# Tuning a minibinder against an Aquimarina HPF/RaiA protein

The target is an HPF/RaiA family ribosome-associated protein from Aquimarina.

Target sequence: MEIIFEYHNARSNGYVSSMATKKLKRLIRKYPFIIKSYVFFKEELSLKEKGRGYICGIRLSSPGPLLYASSHNSDLLSALNETIKSLKTQLNKRKSLLHNG

Starting binder: QEIDLPPSDSPESKKAERAARKVISKLNREELEKVFEIASKEFKRLEDDDDSSDEEYLFYFLLVELAKQKLSQ

Here is the predicted structure of the unmutated complex.
């Protein structure tokens, strides 16, 4: 599966990209209908004073409408983990609708 | 001698980075080569280990990267 990374007003981060790849590979093992992943990381200065200036968004291509989640957190890894959790909820719903898909 | 690694803001990332840098800083070249080989094998295993923690994964990722950078000097 192809995973595409994009950084918006944030430094390129090899370990966070490596971690995202690991977590997405785990998702694909559980939800094999995922076709393509698009991951973006952003630092939003207007949110930094609230300790939520790091953003992770993930878009997944699959049969049917695309799946998307994003989150804000005090660091990129925490944002990634929260976004993955949100995607798992959506993927469980999609898997149930596909029923034995 | 200064290794340019990505920024690390989470507590887990900071802990893993400090631990990996401490280990690498104590090694001579022969030890560094051994650590690179061992850490590389462990990192490959961890890529498919659903039970590994973020901190453990990052620790070995950083050991591999730091060792590689120092060996390439």
């Amino acid at each position: 599966m192809e995973i595409i990374f994009e950084y918006h007003n944030a430094r390129s981060n090899g370990y966070v990209s490596s971690m995202a790849t690991k977590k997405l590979k785990r998702l694909i093992r559980k939800y094999p209908f995922i076709i393509k992943s698009y991951v973006f990381f952003k630092e939003e200065l207007s949110l930094k004073e609230k300790g939520r200036g790091y953003i992770c968004g993930i878009r997944l291509s699959s049969p049917g409408p695309l799946l998307y989640a994003s989150s804000h957190n005090s660091d990129l890894l925490s944002a990634l983990n929260e976004t993955i959790k949100s995607l798992k909820t959506q993927l469980n719903k999609r898997k149930s609708l596909l029923h034995n898909g | 001698q200064e290794i340019d690694l990505p920024p690390s803001d989470s507590p887990e990332s900071k802990k893993a980075e400090r631990a990996a840098r401490k280990v690498i800083s104590k090694l001579n070249r022969e030890e560094l080569e051994k650590v690179f080989e061992i850490a590389s094998k462990e990192f490959k295993r961890l890529e498919d280990d659903d039970d590994s923690s973020d901190e453990e994964y990052l620790f070995y990722f950083l050991l591999v990267e730091l060792a590689k950078q120092k060996l390439s000097q």

Every structure and binding effect described here is computed, not measured.

## Variant 1

Q: Binder Pro6 touches target Asn13 and Tyr15, Ser8 touches Tyr15, and Glu2 has no stable contact. Binder Tyr57 lies against target Ser18, Met19 and Lys22, hydrogen bonding to Ser18. What does Glu2Pro + Pro6Asp + Ser8Gly + Tyr57Phe do?

A: Computed binding goes up, making this the parent for the next variant. Phe57 keeps the same packing, suggesting that the ring matters more than the hydroxyl. Binder Asp9 gains a hydrogen bond to target Tyr15, though no single mutation can be credited.

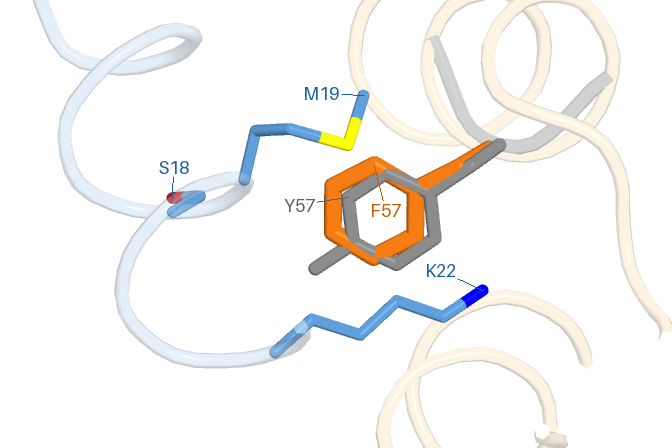
Tyr57Phe beside target Ser18, Met19 and Lys22, with the old side chain gray, the new one orange and target residues blue. Only one of the repeated predictions is pictured each time, with dashes for its possible hydrogen bonds; a bond that most other predictions lack is treated as absent in the text.

## Variant 2

Q: Binder Ser13 now only grazes target Tyr15 and Leu77, and Glu17 has no steady partner. How does Ser13Ile + Glu17Ser fare?

A: It is predicted to bind better and becomes the parent. Ile13 packs against target Tyr15, while Ser17 makes no steady contact here. Nonpolar cover for the aromatic ring plausibly helps, although neither mutation is tested alone.

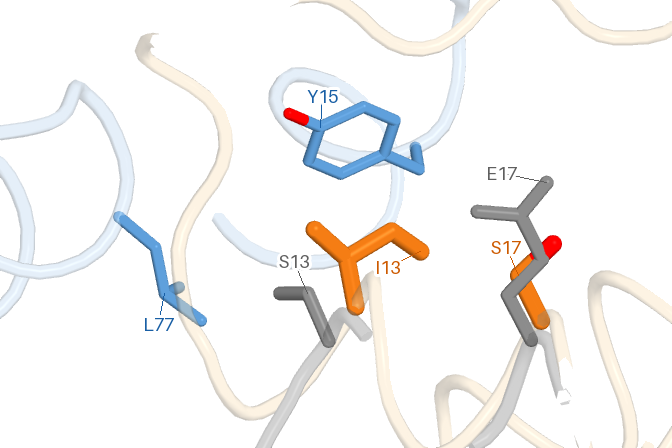
Ser13Ile + Glu17Ser with target Tyr15 and Leu77.

## Variant 3

Q: Binder Asp4 brushes target Arg11 and Asn13, while Asp50 forms salt bridges with target Arg26 and Arg29. What follows from Asp4Gln + Asp50Trp?

A: The pair is predicted to be highly damaging, so the parent stays. Trp50 lies against the arginines but cannot balance their charge, and binder Asp48 also loses its bridge to Arg29. Lost charge pairing is the likely cost.

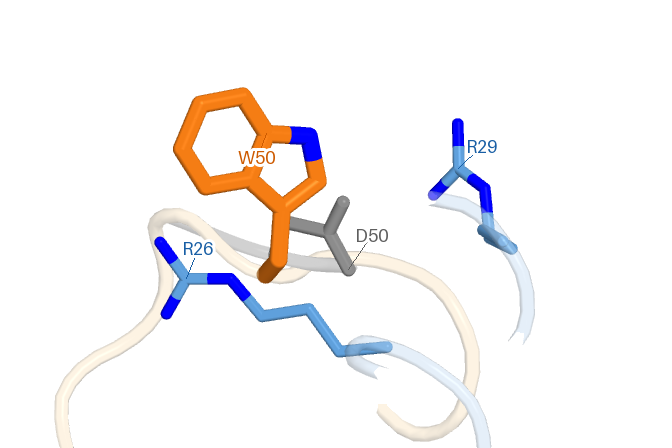
Asp50Trp beside target Arg26 and Arg29.

## Variant 4

Q: Binder Ser10, in a loop, rests against target Asp75 and Leu77. What is the effect of Ser10Gly?

A: The mutation is predicted to be advantageous and is kept. Gly10 hardly reaches Asp75, so added contact cannot explain the gain. Glycine may relieve crowding or let the loop bend more comfortably.

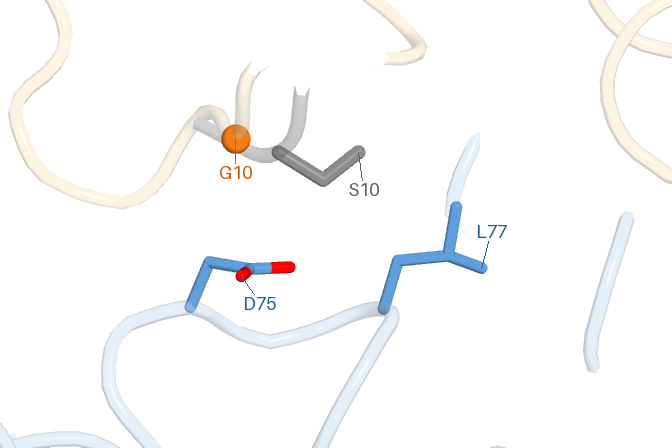
Ser10Gly near target Asp75 and Leu77.

## Variant 5

Q: Binder Glu12 leans on target Leu77, and Leu62 has no lasting contact. What happens with Glu12Val + Leu62Gly?

A: Computed binding rises, and both mutations carry forward. Val12 still meets Leu77, probably suiting its nonpolar surface better than a charged residue, while Gly62 skims target Tyr15. Binder Ile3 replaces Asp9 against Tyr15, so loop rearrangement may also contribute.

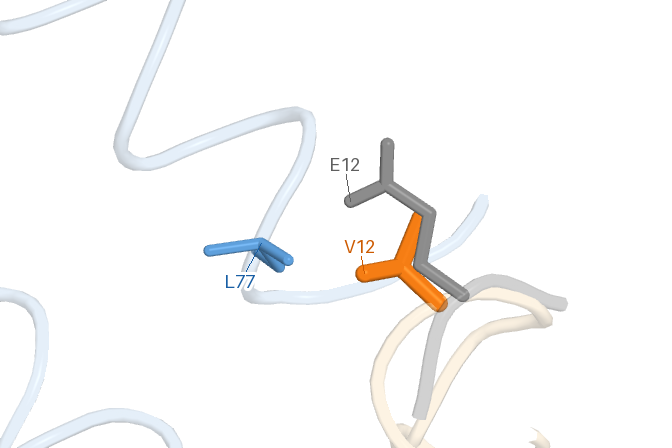
Glu12Val beside target Leu77.

## Variant 6

Q: Binder Leu58 sits against target Tyr15 and Met19. How does Leu58Phe compare?

A: It is predicted to bind worse and is dropped. Phe58 keeps those neighbors and reaches target Leu77, but binder Asp6 loses its packing on target Arg11 and its contacts with Asn13. The bulkier ring may disturb the fit nearby.

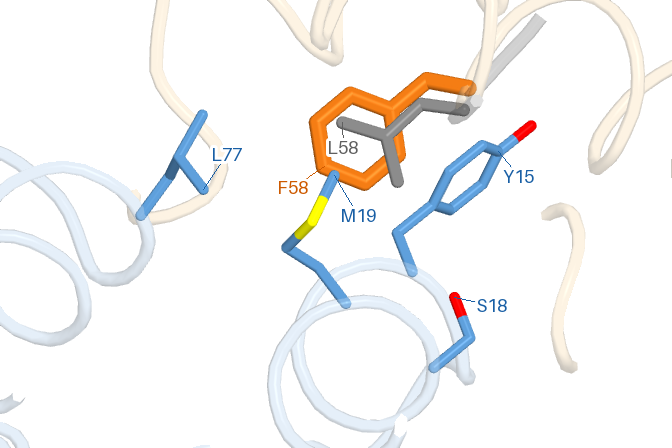
Leu58Phe among target Tyr15, Ser18, Met19 and Leu77.

## Variant 7

Q: Binder Gly8 shares a backbone hydrogen bond with target Leu76, Leu58 contacts target Tyr15 and Met19, and Gly62 grazes Tyr15. What about Gly8Leu + Leu58Phe + Gly62Trp?

A: Computed binding falls sharply, and the parent stands. No reliable bound arrangement emerges, so there are no new contacts to read. All three mutations add bulk, making crowding a reasonable guess.

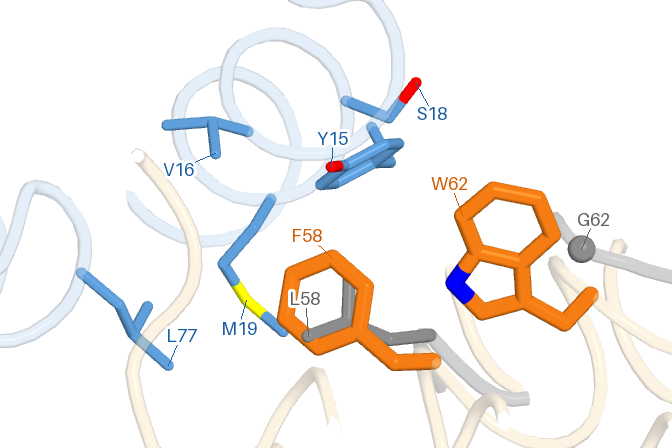
Leu58Phe + Gly62Trp with target Tyr15, Val16, Ser18, Met19 and Leu77.

## Variant 8

Q: Binder Pro7 brushes target Tyr54, and Val12 touches target Leu77. Binder Asp54 packs against target Met19, forms a salt bridge with Lys23 and hydrogen bonds to Asn81. What does Pro7Asn + Val12Leu + Asp54Gly do?

A: This variant is predicted to bind far worse and is discarded. Its placement on the target is uncertain. Asp54Gly is the chief suspect, since it removes a well-connected side chain and may loosen a helix, but it is not isolated.

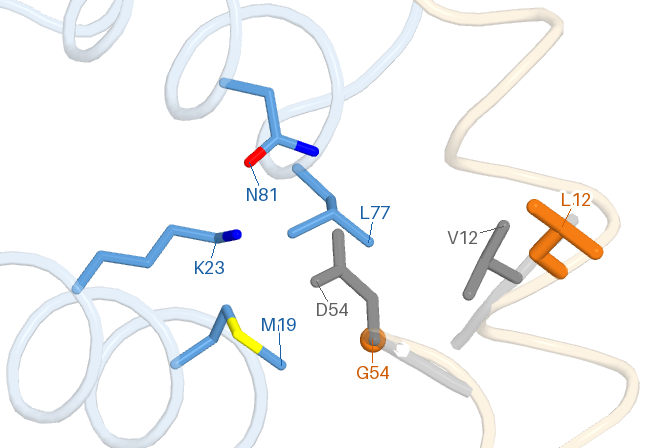
Asp54Gly + Val12Leu laid onto the parent's pose, with target Met19, Lys23, Leu77 and Asn81.

## Variant 9

Q: Binder Gly10 skims target Asp75, and Leu46 bonds through its backbone to target Lys22. Binder Leu58 covers target Tyr15 and Met19, while Phe61 covers Gly14, Tyr15 and Ser18. How does Gly10Met + Leu46Met + Leu58Ser + Phe61Leu fare?

A: Computed binding drops steeply, leaving the parent in place. Ser58 and Leu61 retain only Tyr15, and Met46 loses the hydrogen bond. Met10 adds contacts around target Leu77, yet may crowd the loop. Losing the Phe61 ring could also matter, but the causes cannot be separated.

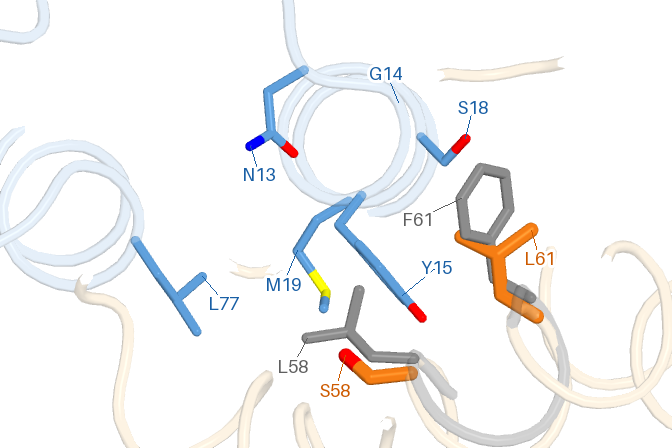
Phe61Leu + Leu58Ser with target Asn13, Gly14, Tyr15, Ser18, Met19 and Leu77.

## Variant 10

Q: Binder Asp6 has a salt bridge to target Arg11 and a hydrogen bond to Asn13, while Pro7 lightly touches target Tyr54. What comes of Asp6Phe + Pro7Trp?

A: The pair is predicted to be tolerated, with no clear gain, so the parent remains. Phe6 rests on Arg11 and Trp7 on Tyr54. Aromatic packing may offset the lost polar bonds.

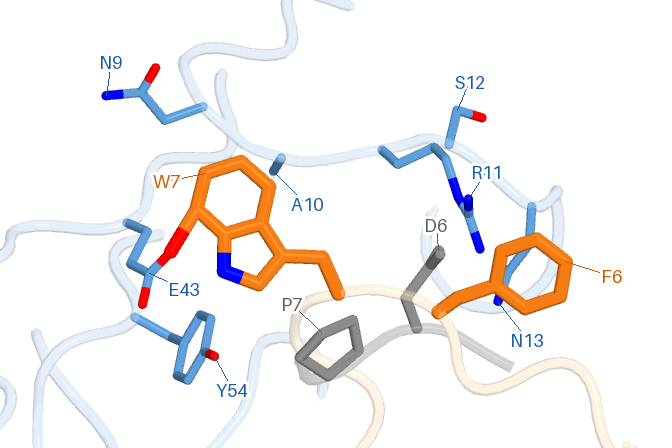
Asp6Phe + Pro7Trp with target residues including Arg11, Asn13 and Tyr54.

## Variant 11

Q: Binder Ile3 touches target Tyr15, Gly10 grazes target Asp75, and Phe57 lies across target Ser18, Met19 and Lys22. What does Ile3Leu + Gly10Asn + Phe57Glu bring?

A: It is predicted to bind much worse and is set aside. The binder shifts, Leu3 loses contact, and Asn10 hydrogen bonds to Asp75. Glu57 pairs with target Arg26 but leaves Ser18 and Lys22, suggesting that a salt bridge poorly replaces the ring, though the other mutations may share the blame.

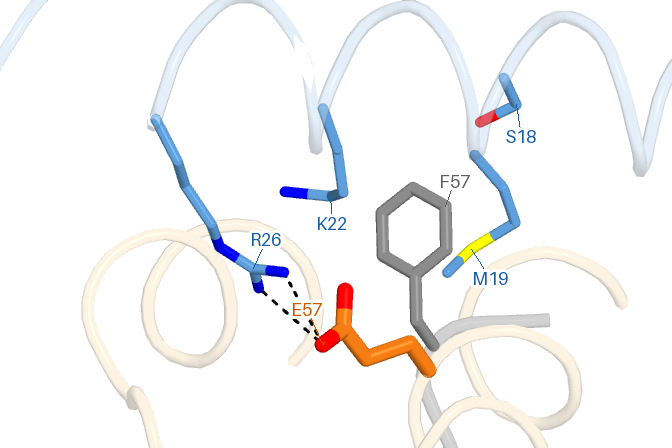
Phe57Glu with target Ser18, Met19, Lys22 and Arg26.

## Variant 12

Q: Binder Asp49 makes a backbone hydrogen bond to target Lys22, and Leu58 packs against target Tyr15 and Met19. What is the result of Asp49Trp + Leu58Ser?

A: Computed binding is about unchanged, and the parent is retained. Both new residues touch the target only lightly, while binder Asp4 gains bonds to target Arg11 and Ser12 that may compensate. Position 58 seems to accept shrinking more readily than growth.

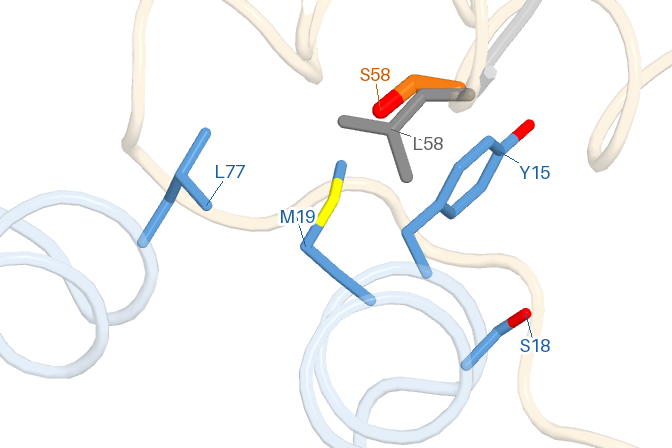
Leu58Ser near target Tyr15, Ser18, Met19 and Leu77.

## Variant 13

Q: Binder Asp48 pairs with target Arg29, and Asp54 engages target Met19, Lys23 and Asn81. How does Asp48Asn + Asp54Glu compare?

A: It is predicted to bind about as well as the parent, which stays. Glu54 preserves the aspartate's interactions and reaches target Leu77, so either acid appears to serve. Asn48 gives up its salt bridge, apparently at little cost.

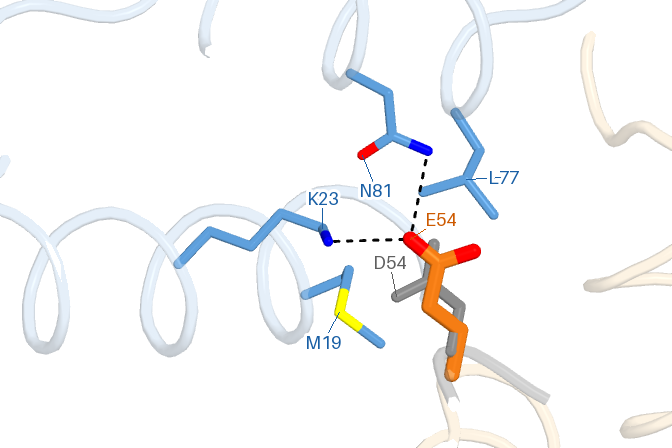
Asp54Glu among target Met19, Lys23, Leu77 and Asn81.

## Variant 14

Q: Binder Ile3 contacts target Tyr15, Phe43 has no steady partner, and Ser52 hydrogen bonds to target Lys22. What happens with Ile3Val + Phe43Tyr + Ser52Asp?

A: The combination is predicted to be advantageous and becomes the parent. Asp52 forms a salt bridge with Lys22, while Val3 and Tyr43 just reach target Gly14 and Ser18, respectively. Binder Asp4 trades target Asn13 for Arg11 and Ser12. Better charge pairing is a plausible, unisolated cause.

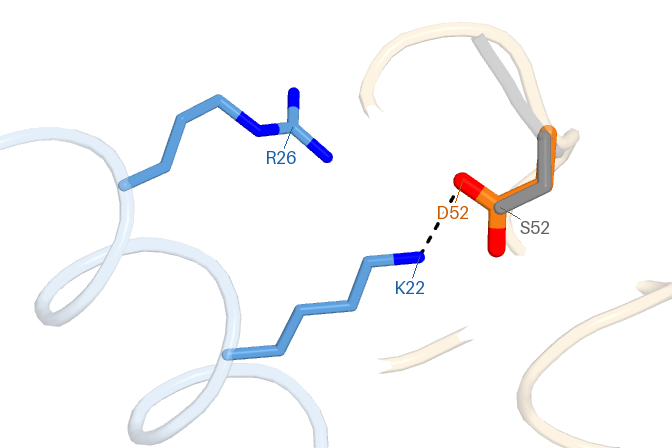
Ser52Asp beside target Lys22 and Arg26.

## Variant 15

Q: Binder Asp4 now has a salt bridge to target Arg11 and hydrogen bonds to Ser12 and Gly14, while Gly10 skims target Asp75. What does Asp4Asn + Gly10Asn do?

A: Computed binding goes down, and neither mutation is kept. Asn4 still bonds to Ser12 and Gly14 but loses Arg11, while Asn10 bonds to Asp75 and touches target Leu77. Either the missing charge or the added side chain at position 10 could be responsible.

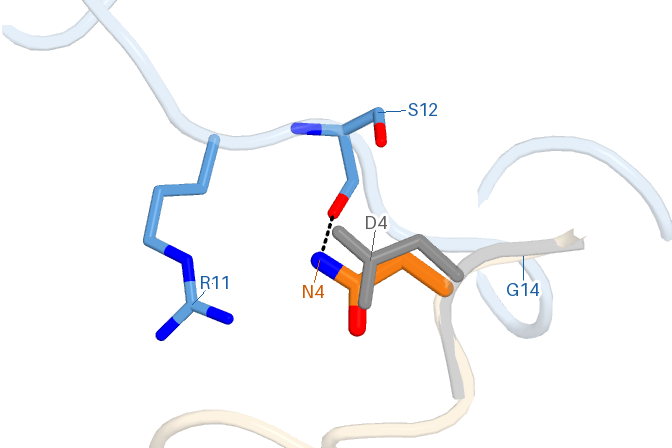
Asp4Asn with target Arg11, Ser12 and Gly14.

## Variant 16

Q: The backbone of binder Leu46 bonds to target Lys22, and Asp50 bridges target Arg26 and Arg29. How does Leu46Met + Asp50Asn fare?

A: It is predicted to be severely damaging, so the parent holds. Met46 keeps the backbone bond, whereas Asn50 touches Arg26 without any salt bridge. Asparagine is close to aspartate in size, which points to lost charge, although binder Asp4 also loses contacts.

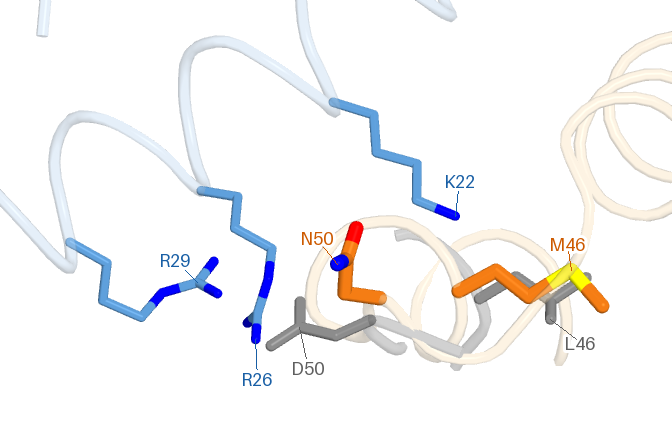
Asp50Asn + Leu46Met with target Lys22, Arg26 and Arg29.

## What the predictions favor

The best design is variant 14, which combines the mutations of variants 1, 2, 4, 5 and 14. It is predicted to bind far better than the starting binder, with a confidently modelled interface.

Final binder: QPVDLDPGDGPVIKKASRAARKVISKLNREELEKVFEIASKEYKRLEDDDDDSDEEFLFYFGLVELAKQKLSQ

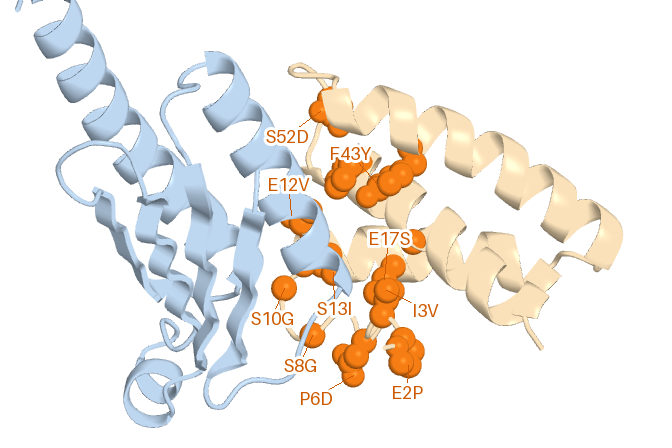
The final complex, with the target pale blue, the binder pale orange and side chains that differ from the start as orange spheres.

The predictions favor acidic binder residues facing the target's positive charges: Asp50 at Arg26 and Arg29, Asp52 at Lys22, Asp54 or Glu54 at Lys23, and Asp4 at Arg11. The charges at binder positions 6 and 48 appear more dispensable.

They also favor nonpolar cover for target Tyr15, Met19 and Leu77. Binder Phe57 and Phe61 lay rings along the target helix, supported by Val12, Ile13 and Leu58, while Ser17 hydrogen bonds to Tyr15 in the final model. Binder position 10 does best as glycine, even though larger residues make more contact.

The changes to avoid are neutralizing binder Asp50, stripping the side chain from position 54, removing the rings at 57 and 61, and adding bulk at 10 or 58. Only the preferences for Gly10 over serine and Leu58 over phenylalanine rest on single mutations; the others are inferred from combinations.